Scientist: The target is a probable bacterial nicotinate-nucleotide adenylyltransferase: MPHPVGLLGGTFDPIHIGHLSMAQWSADALGLSEVWLIPAGQPPHKADRAVTAAQDRLKICELASADNPKLKVCALEIEKNSASYTIETLESLSPRFREKPWLIIGLDSLLNLPSWHRWKEFGKYCKLAVLPRQHGWIHDAASLQTWCEENLAEAAPEIRWLDLPQVDISSTLLRRVLKQGYDCRYALHPKVWDYIKKNRLYQIEHIPPETCH

The starting nanobody, numbered sequentially along its chain, is: QVQLVESGGGLVQAGGSLKVSCAASGRTVSDLLVAWFRQAPGKEREFVSGIDLDGNTYYADSVKGRFTISRDNTKNTVSLQMDSLKPEDTAVYYCAASYNDDIPIYEEGYYQYWGQGTQVTVSS

Modelled complex:
Amino acid sequence: MPHPVGLLGGTFDPIHIGHLSMAQWSADALGLSEVWLIPAGQPPHKADRAVTAAQDRLKICELASADNPKLKVCALEIEKNSASYTIETLESLSPRFREKPWLIIGLDSLLNLPSWHRWKEFGKYCKLAVLPRQHGWIHDAASLQTWCEENLAEAAPEIRWLDLPQVDISSTLLRRVLKQGYDCRYALHPKVWDYIKKNRLYQIEHIPPETCH
Amino acid sequence: QVQLVESGGGLVQAGGSLKVSCAASGRTVSDLLVAWFRQAPGKEREFVSGIDLDGNTYYADSVKGRFTISRDNTKNTVSLQMDSLKPEDTAVYYCAASYNDDIPIYEEGYYQYWGQGTQVTVSS
């Protein structure tokens, strides 16, 4: 029997326990064989020093996932060396899957689906696994289904509400705390934390002195 | 609730300059990923430029070197200075914002807040 695959996109700048938790719990909830982490490619212009280099983002995704057999890293968007729309990535990956993969997205992204490039084709290439967010009237599978019927109609992909806990960590806030020199070992995979320190990513001014063993 | 209002559009001759601005309310612009998108008649909306929470700037290849995005925290605005304008820059320019910068800056579906748009017309 083919095993379904999940896809989780993002810049992963850096990848943190929020991303890893969502990937693992989505795999558990949907019975997925694998979740593919798909770090975003190069931004539309060259970002020499302002955005963590694509190779560092790829490396930290690999470090974060190496000890979990369910997680894989897909370098397709980074290797493209250009901007990639989600639908283009799905289209390119389509021949690799016997079953449509689950695209893992937050509720806010689903609510904007009609604004996405070639959005009516998403159901051709994937199913949607939707993670909760704090939004007004959409708070369960039934209210989500009502919204999809009213706004997506026959273009709707297969959609599954994943009632999972949320880890309230963002890469932006984490980058700010890292710049201040704070110890982020509990927000990051240990090997990612070590890599960030060794390579002085995210404008770490100094590594705090060891004060205990 | 974030609200975005664009201003500064208009008619300009090719080779000229124009500045469009996006005024935000409800949230400080330095806490938002802010981007400009544009839509020419008969074409799909496309990314033009963006500025992230850390102040990094991003440009589509078609405008790099001609357009400059900036943020003014005192006025709570993000502006796009457009120099060396070409007729193909004619479009409605939209300001968009997101709380989340873990997203590809060029993909419009990730932006929760949008302005109404301002028309920029570049004559030959």

Colleague: Every structure and binding outcome here comes from computation, not experiment.

Scientist: The first variant has Asp101Gly and Glu108Gly in the binder's CDR3. What happens?

Colleague: Asp101 forms a salt bridge with the target's Arg175 and a hydrogen bond with Thr172, while Glu108 rests against its Ser115. Predicted binding is improved, and both mutations are kept. The glycines hardly touch the target, but the binder's Glu44 and Phe47 reach target Arg118 and Tyr85. Added flexibility may let the loop settle, though neither mutation can be credited alone.

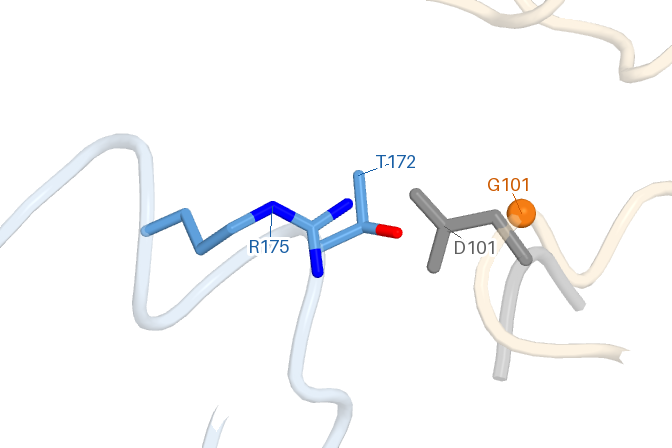
Asp101Gly beside Thr172 and Arg175, with the old side chain gray, the new one orange and target residues blue. Only one of the repeated predictions is pictured each time, with dashes for its possible hydrogen bonds; some don't hold up in repeat predictions, and the text doesn't count them.

Scientist: What about Ile103Phe with Glu107Val?

Colleague: Ile103's backbone hydrogen-bonds to the target's Gln42, and Glu107 bonds to its Thr86 and His117 while lying against Trp116. The pair is predicted to destabilize the complex greatly. Phe103's backbone bonds to target Thr11 instead, and Val107 keeps only the Trp116 contact. Losing glutamate's hydrogen bonds is a plausible cause, but the phenylalanine may contribute.

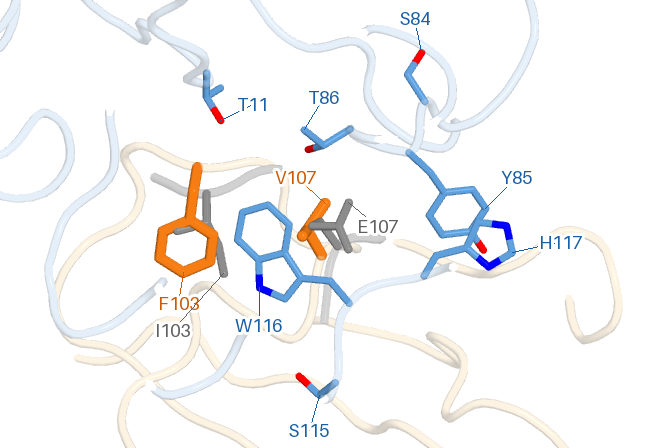
Ile103Phe and Glu107Val, with target Thr11, Thr86, Trp116 and His117.

Scientist: And Tyr106His?

Colleague: Tyr106 lies against the target's Pro43, Ala83 and Tyr85. Predicted binding is essentially unchanged, so tyrosine stays. Histidine keeps those contacts and adds a hydrogen bond to target Ser84's backbone, perhaps offset by binder residues 103 and 105 losing target Gln42.

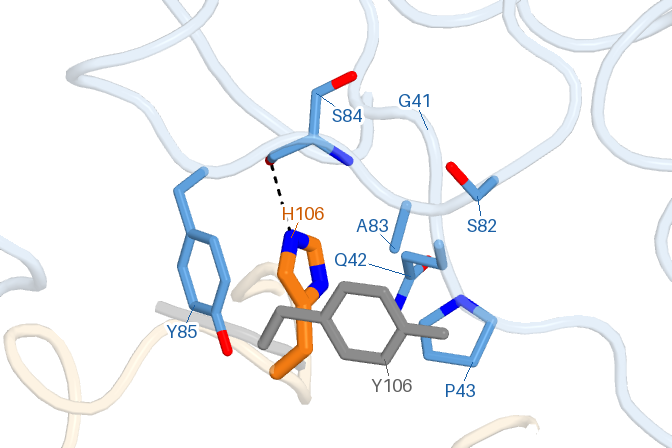
Tyr106His near target Pro43, Ala83, Ser84 and Tyr85.

Scientist: What does Tyr59Phe do in CDR2?

Colleague: Tyr59 only grazes the target's Pro43. Removing its hydroxyl leaves predicted binding about the same, and the mutation is not kept. Phenylalanine makes no lasting contact, so there was probably little to lose.

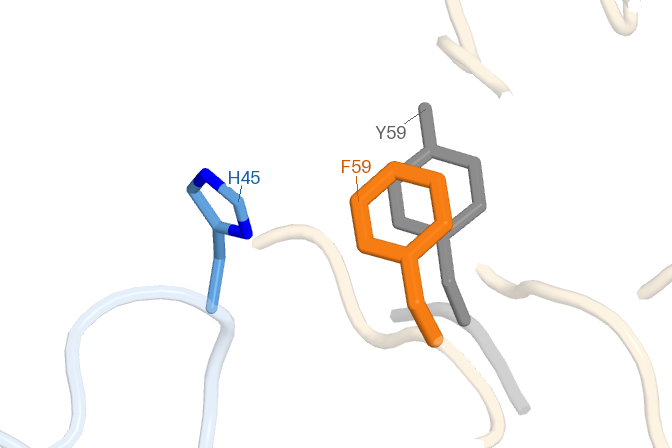
Tyr59Phe beside target His45.

Scientist: How about Tyr111Lys in CDR3?

Colleague: Tyr111's backbone hydrogen-bonds to the target's Asn112. Predicted binding is sharply reduced, with no reliable placement of the nanobody. Lysine could make the same backbone bond, so the ring may matter for supporting the loop.

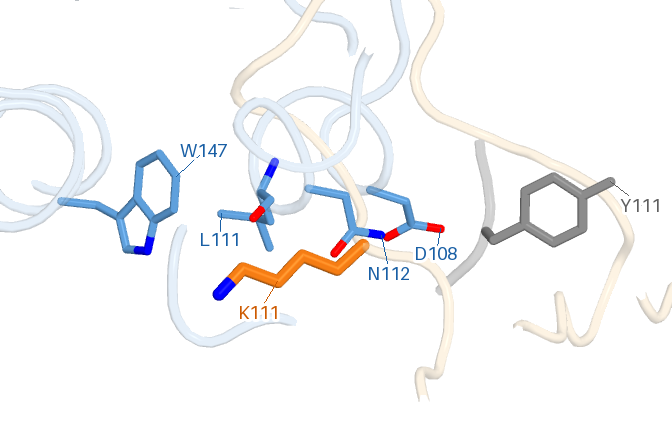
Tyr111Lys laid onto the earlier pose, near target Asp108 and Asn112.

Scientist: And Gly109Pro?

Colleague: Gly109 hydrogen-bonds through its backbone to the target's Ser115 and Trp116. Proline is predicted to destabilize the complex severely, leaving its arrangement uncertain. It lacks an amide hydrogen and restricts the backbone, and either could spoil this close approach.

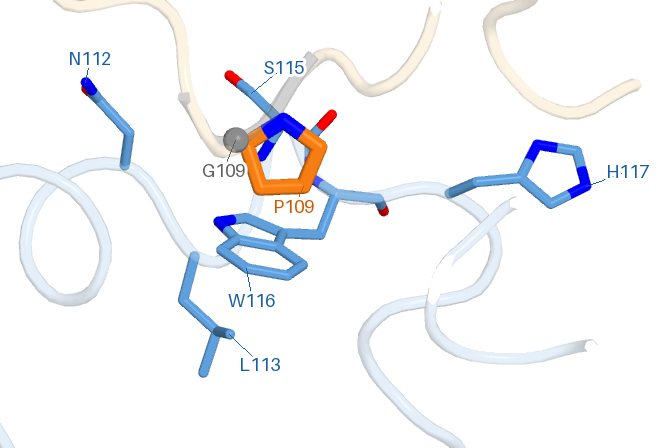
Gly109Pro laid onto the earlier pose, near target Ser115 and Trp116.

Scientist: What comes of Tyr99Met?

Colleague: Tyr99, in CDR3, hydrogen-bonds to the target's Asp108. Predicted binding is about unchanged, and tyrosine remains. Methionine finds no stable partner, which suggests that the bond is dispensable.

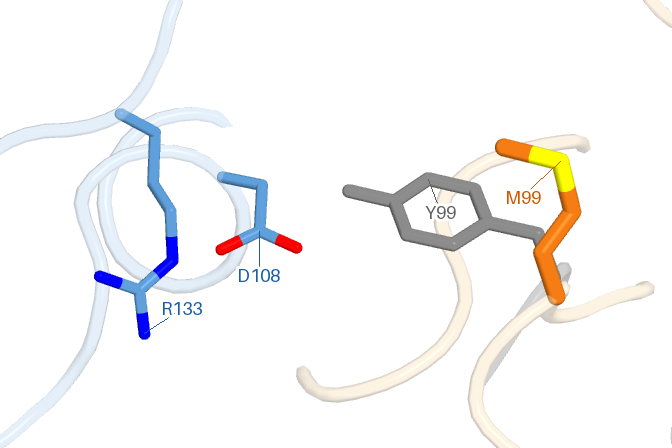
Tyr99Met near target Asp108 and Arg133.

Scientist: Suppose Gly101Asp is combined with Tyr106Asp?

Colleague: Gly101 brushes the target's Thr172 and Arg175, and Tyr106 covers its Pro43, Ala83 and Tyr85. Predicted binding is greatly reduced, and no dependable complex emerges. The starting design accommodates Asp101, so I suspect the charge at 106, although this variant cannot separate them.

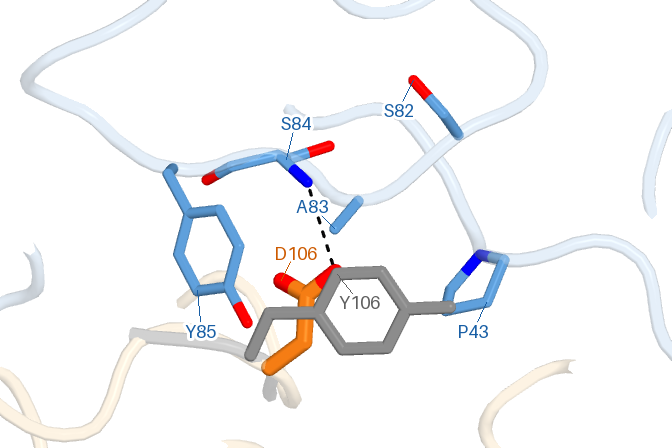
Tyr106Asp near target Pro43, Ala83 and Tyr85.

Scientist: What about Tyr106Ser?

Colleague: It removes the same ring from target Pro43, Ala83 and Tyr85. This is predicted to stabilize the complex and becomes the best design so far. Serine touches Ala83 and hydrogen-bonds to Ser84's backbone, while the binder's Phe47, Asn56 and Thr57 gain contacts with target Tyr85, Pro44 and His45. Histidine makes that Ser84 bond without benefit, so serine's small size probably helps the surfaces close together.

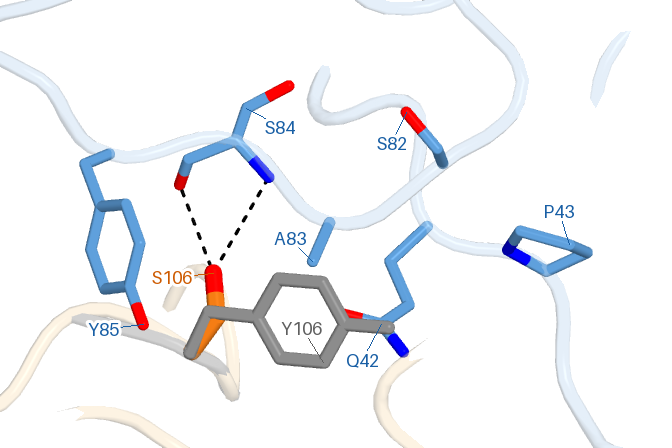
Tyr106Ser near target Pro43, Ala83, Ser84 and Tyr85.

Scientist: And Gly109Leu?

Colleague: Gly109 still makes its backbone bonds to target Ser115 and Trp116. With leucine, predicted binding is drastically reduced and the binding mode is unresolved. Leucine has an amide hydrogen, so its sharing proline's outcome suggests a need for glycine's small size or backbone freedom.

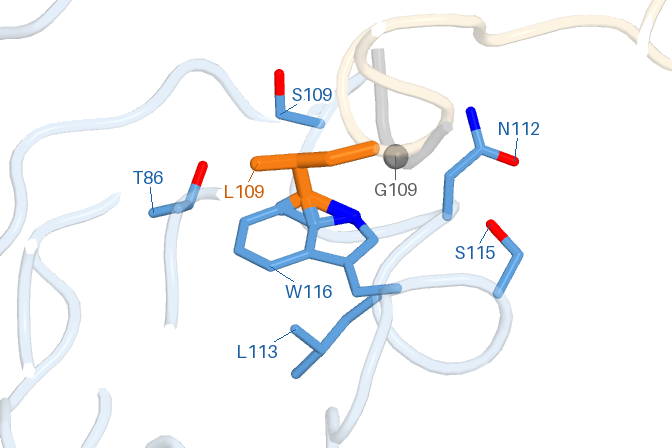
Gly109Leu near target Asn112, Ser115 and Trp116.

Scientist: How do Thr57Leu and Ser106Phe fare together?

Colleague: Thr57, in CDR2, pairs its backbone with that of target His45, and Ser106 contacts target Ala83 and Ser84. Predicted binding is reduced. Leu57 keeps its backbone bond, but Phe106 loses the Ser84 bond, and packing against target Tyr85, Pro44 and Gln42 disappears elsewhere. Bulk at 106 may push the surfaces apart again, though leucine could share the blame.

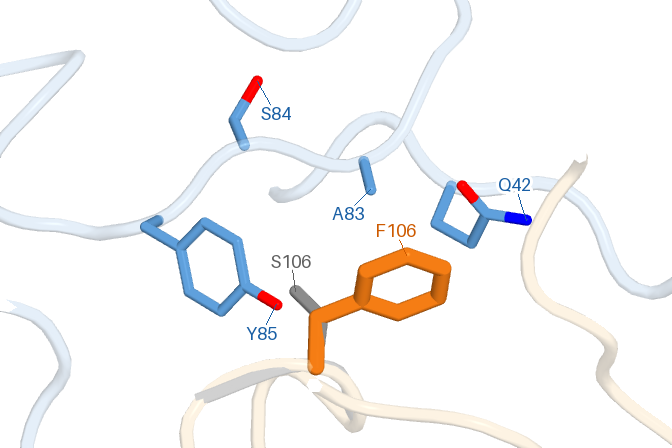
Ser106Phe near target Gln42, Ala83, Ser84 and Tyr85.

Scientist: What does Ser106Asp do alone?

Colleague: Ser106 touches target Ala83 and bonds to Ser84's backbone. Aspartate is predicted to destabilize the complex strongly, and the nanobody has no convincing position. Since neutral residues of several sizes fit here, burying a negative charge is the likely problem.

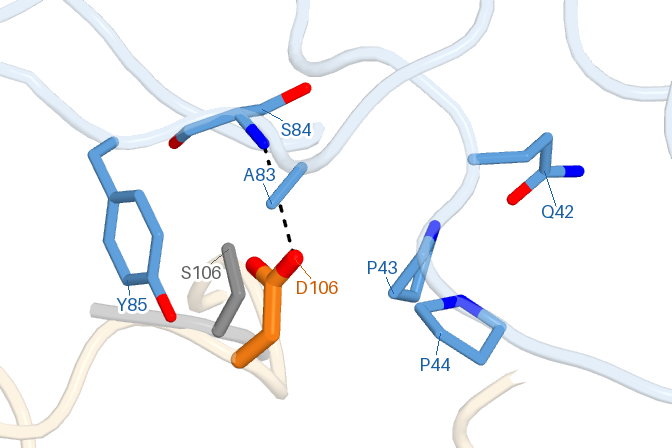
Ser106Asp near target Pro43, Ala83, Ser84 and Tyr85.

Scientist: And Thr57Asp with Glu107Ile?

Colleague: Thr57 has its backbone bond to target His45, while Glu107 engages target Thr86, His117 and Trp116. Predicted binding is heavily reduced, with no trustworthy structure to inspect. Like valine, isoleucine cannot replace glutamate's side-chain hydrogen bonds, but neither substitution appears alone.

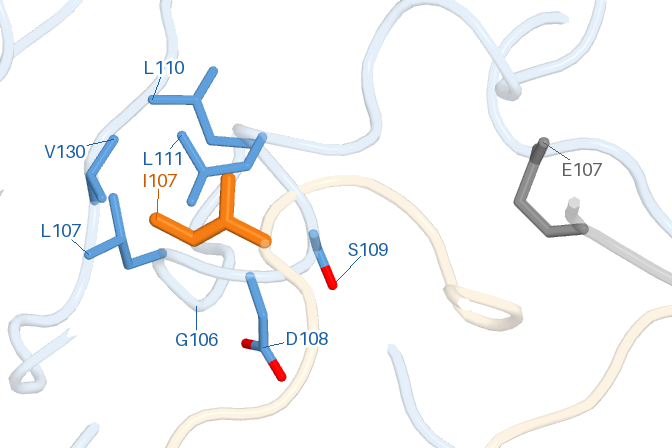
Glu107Ile laid onto the earlier pose, with target Leu107, Asp108 and Ser109.

Scientist: What about Tyr59Phe with Gly108Leu?

Colleague: Tyr59 now rests on target His45 and bonds through its backbone to Gln42, and Gly108 skims target Ser115. This variant is predicted to destabilize the complex substantially. Phe59 keeps only His45, Leu108 makes glancing contacts, and the framework loses interactions with target Tyr85, His117 and Arg118. Crowding by leucine seems likely, although Tyr59 has more to lose than when it was mutated alone.

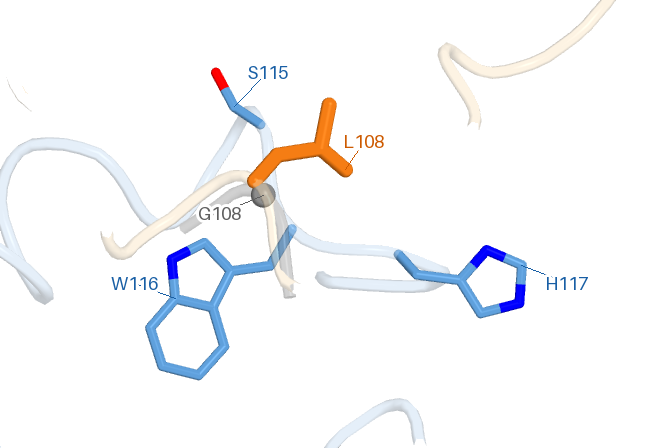
Gly108Leu beside target Ser115, Trp116 and His117.

Scientist: How does Pro104Lys turn out?

Colleague: Pro104, in CDR3, sits against the target's Ala40. Predicted binding is improved, making this the best design so far. Lysine retains that contact and adds a salt bridge to target Glu77 and a hydrogen bond to Thr86. Its long, positively tipped chain reaches partners that proline cannot, apparently outweighing binder Asp102's lost bonds to target Thr11.

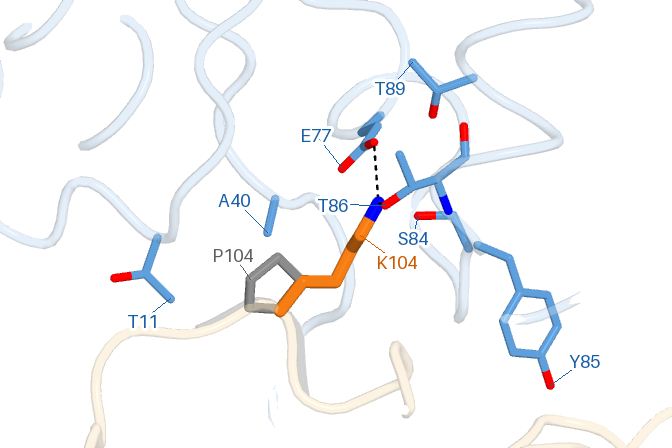
Pro104Lys near target Ala40, Glu77 and Thr86.

Scientist: And Thr57Tyr with Tyr110Ser?

Colleague: Thr57 bonds to target His45's backbone, and Tyr110, in CDR3, nestles against target Ser109 and Trp116. The pair has reduced predicted binding. Tyr57 keeps its bond and adds contact with target Lys46, but Ser110 scarcely reaches Trp116. The lost aromatic packing may be the larger effect.

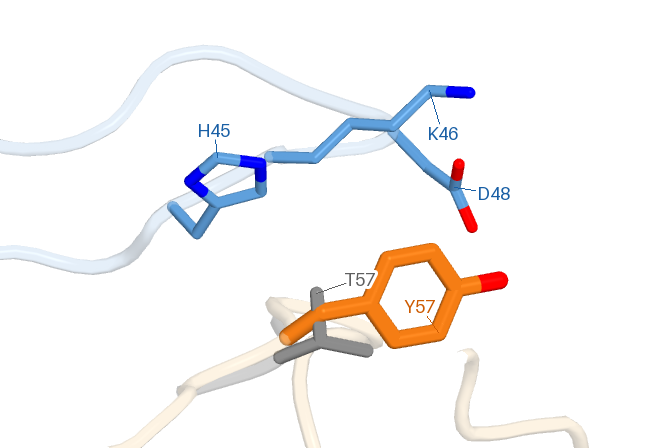
Thr57Tyr near target His45, Lys46 and Asp48.

Scientist: What about Gly55Arg with Asn56Tyr in CDR2?

Colleague: Gly55 just brushes the target's Lys46, and Asn56 leans on its Pro44 and Ala47. Predicted binding is roughly unchanged, so neither is adopted. Arg55 finds no consistent partner and Tyr56 keeps only Pro44, suggesting that extra bulk adds little here.

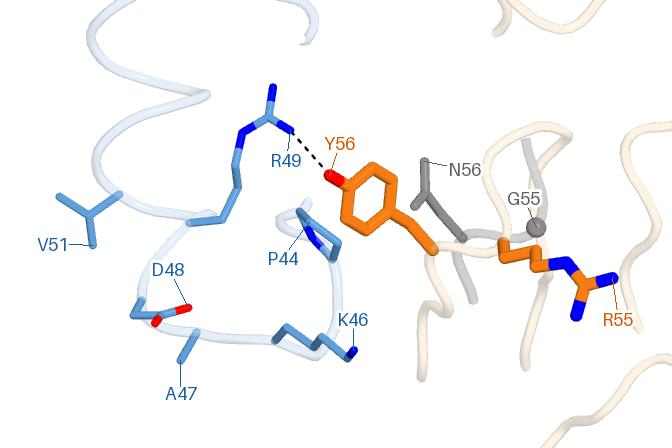
Gly55Arg and Asn56Tyr near target Pro44, Lys46 and Ala47.

Scientist: Which design is best overall?

Colleague: The one carrying Asp101Gly, Pro104Lys, Tyr106Ser and Glu108Gly. Its predicted binding is greatly improved over the start, and its interface is modelled with confidence: QVQLVESGGGLVQAGGSLKVSCAASGRTVSDLLVAWFRQAPGKEREFVSGIDLDGNTYYADSVKGRFTISRDNTKNTVSLQMDSLKPEDTAVYYCAASYNGDIKISEGGYYQYWGQGTQVTVSS

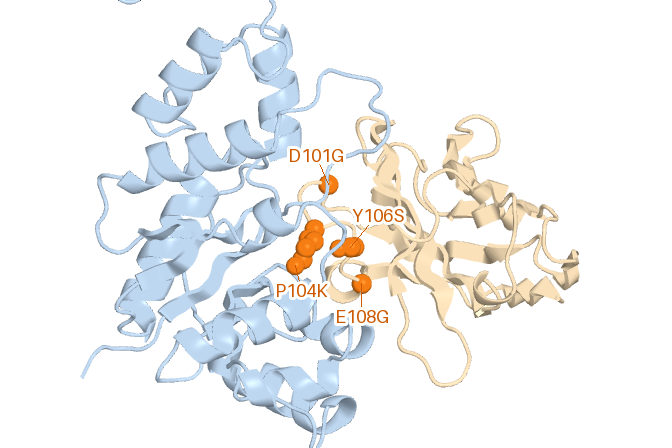
The final complex, with the target pale blue, the binder pale orange and side chains that differ from the start as orange spheres.

Scientist: So what does this target want from a binder?

Colleague: The predictions favor a CDR3 with lysine at 104 to reach target Glu77, a small neutral serine at 106 beside target Ala83 and Ser84, and glycine at 109 against target Ser115. They also favor keeping Tyr111. Glycines at 101 and 108, Glu107 bonded to target Thr86 and His117, and Tyr110 on target Trp116 look desirable too, though that evidence comes from paired mutations.

Around these, the binder's Asp54 and Asp102 pair with target Arg175, CDR2 residues 56 to 59 line the target loop from Gln42 to Ala47, and framework Glu44, Arg45 and Phe47 meet target Arg118, His117 and Tyr85.

The predictions argue against aspartate at 106, proline or leucine at 109 and lysine at 111, and more tentatively against hydrophobic replacements at 107 or 108.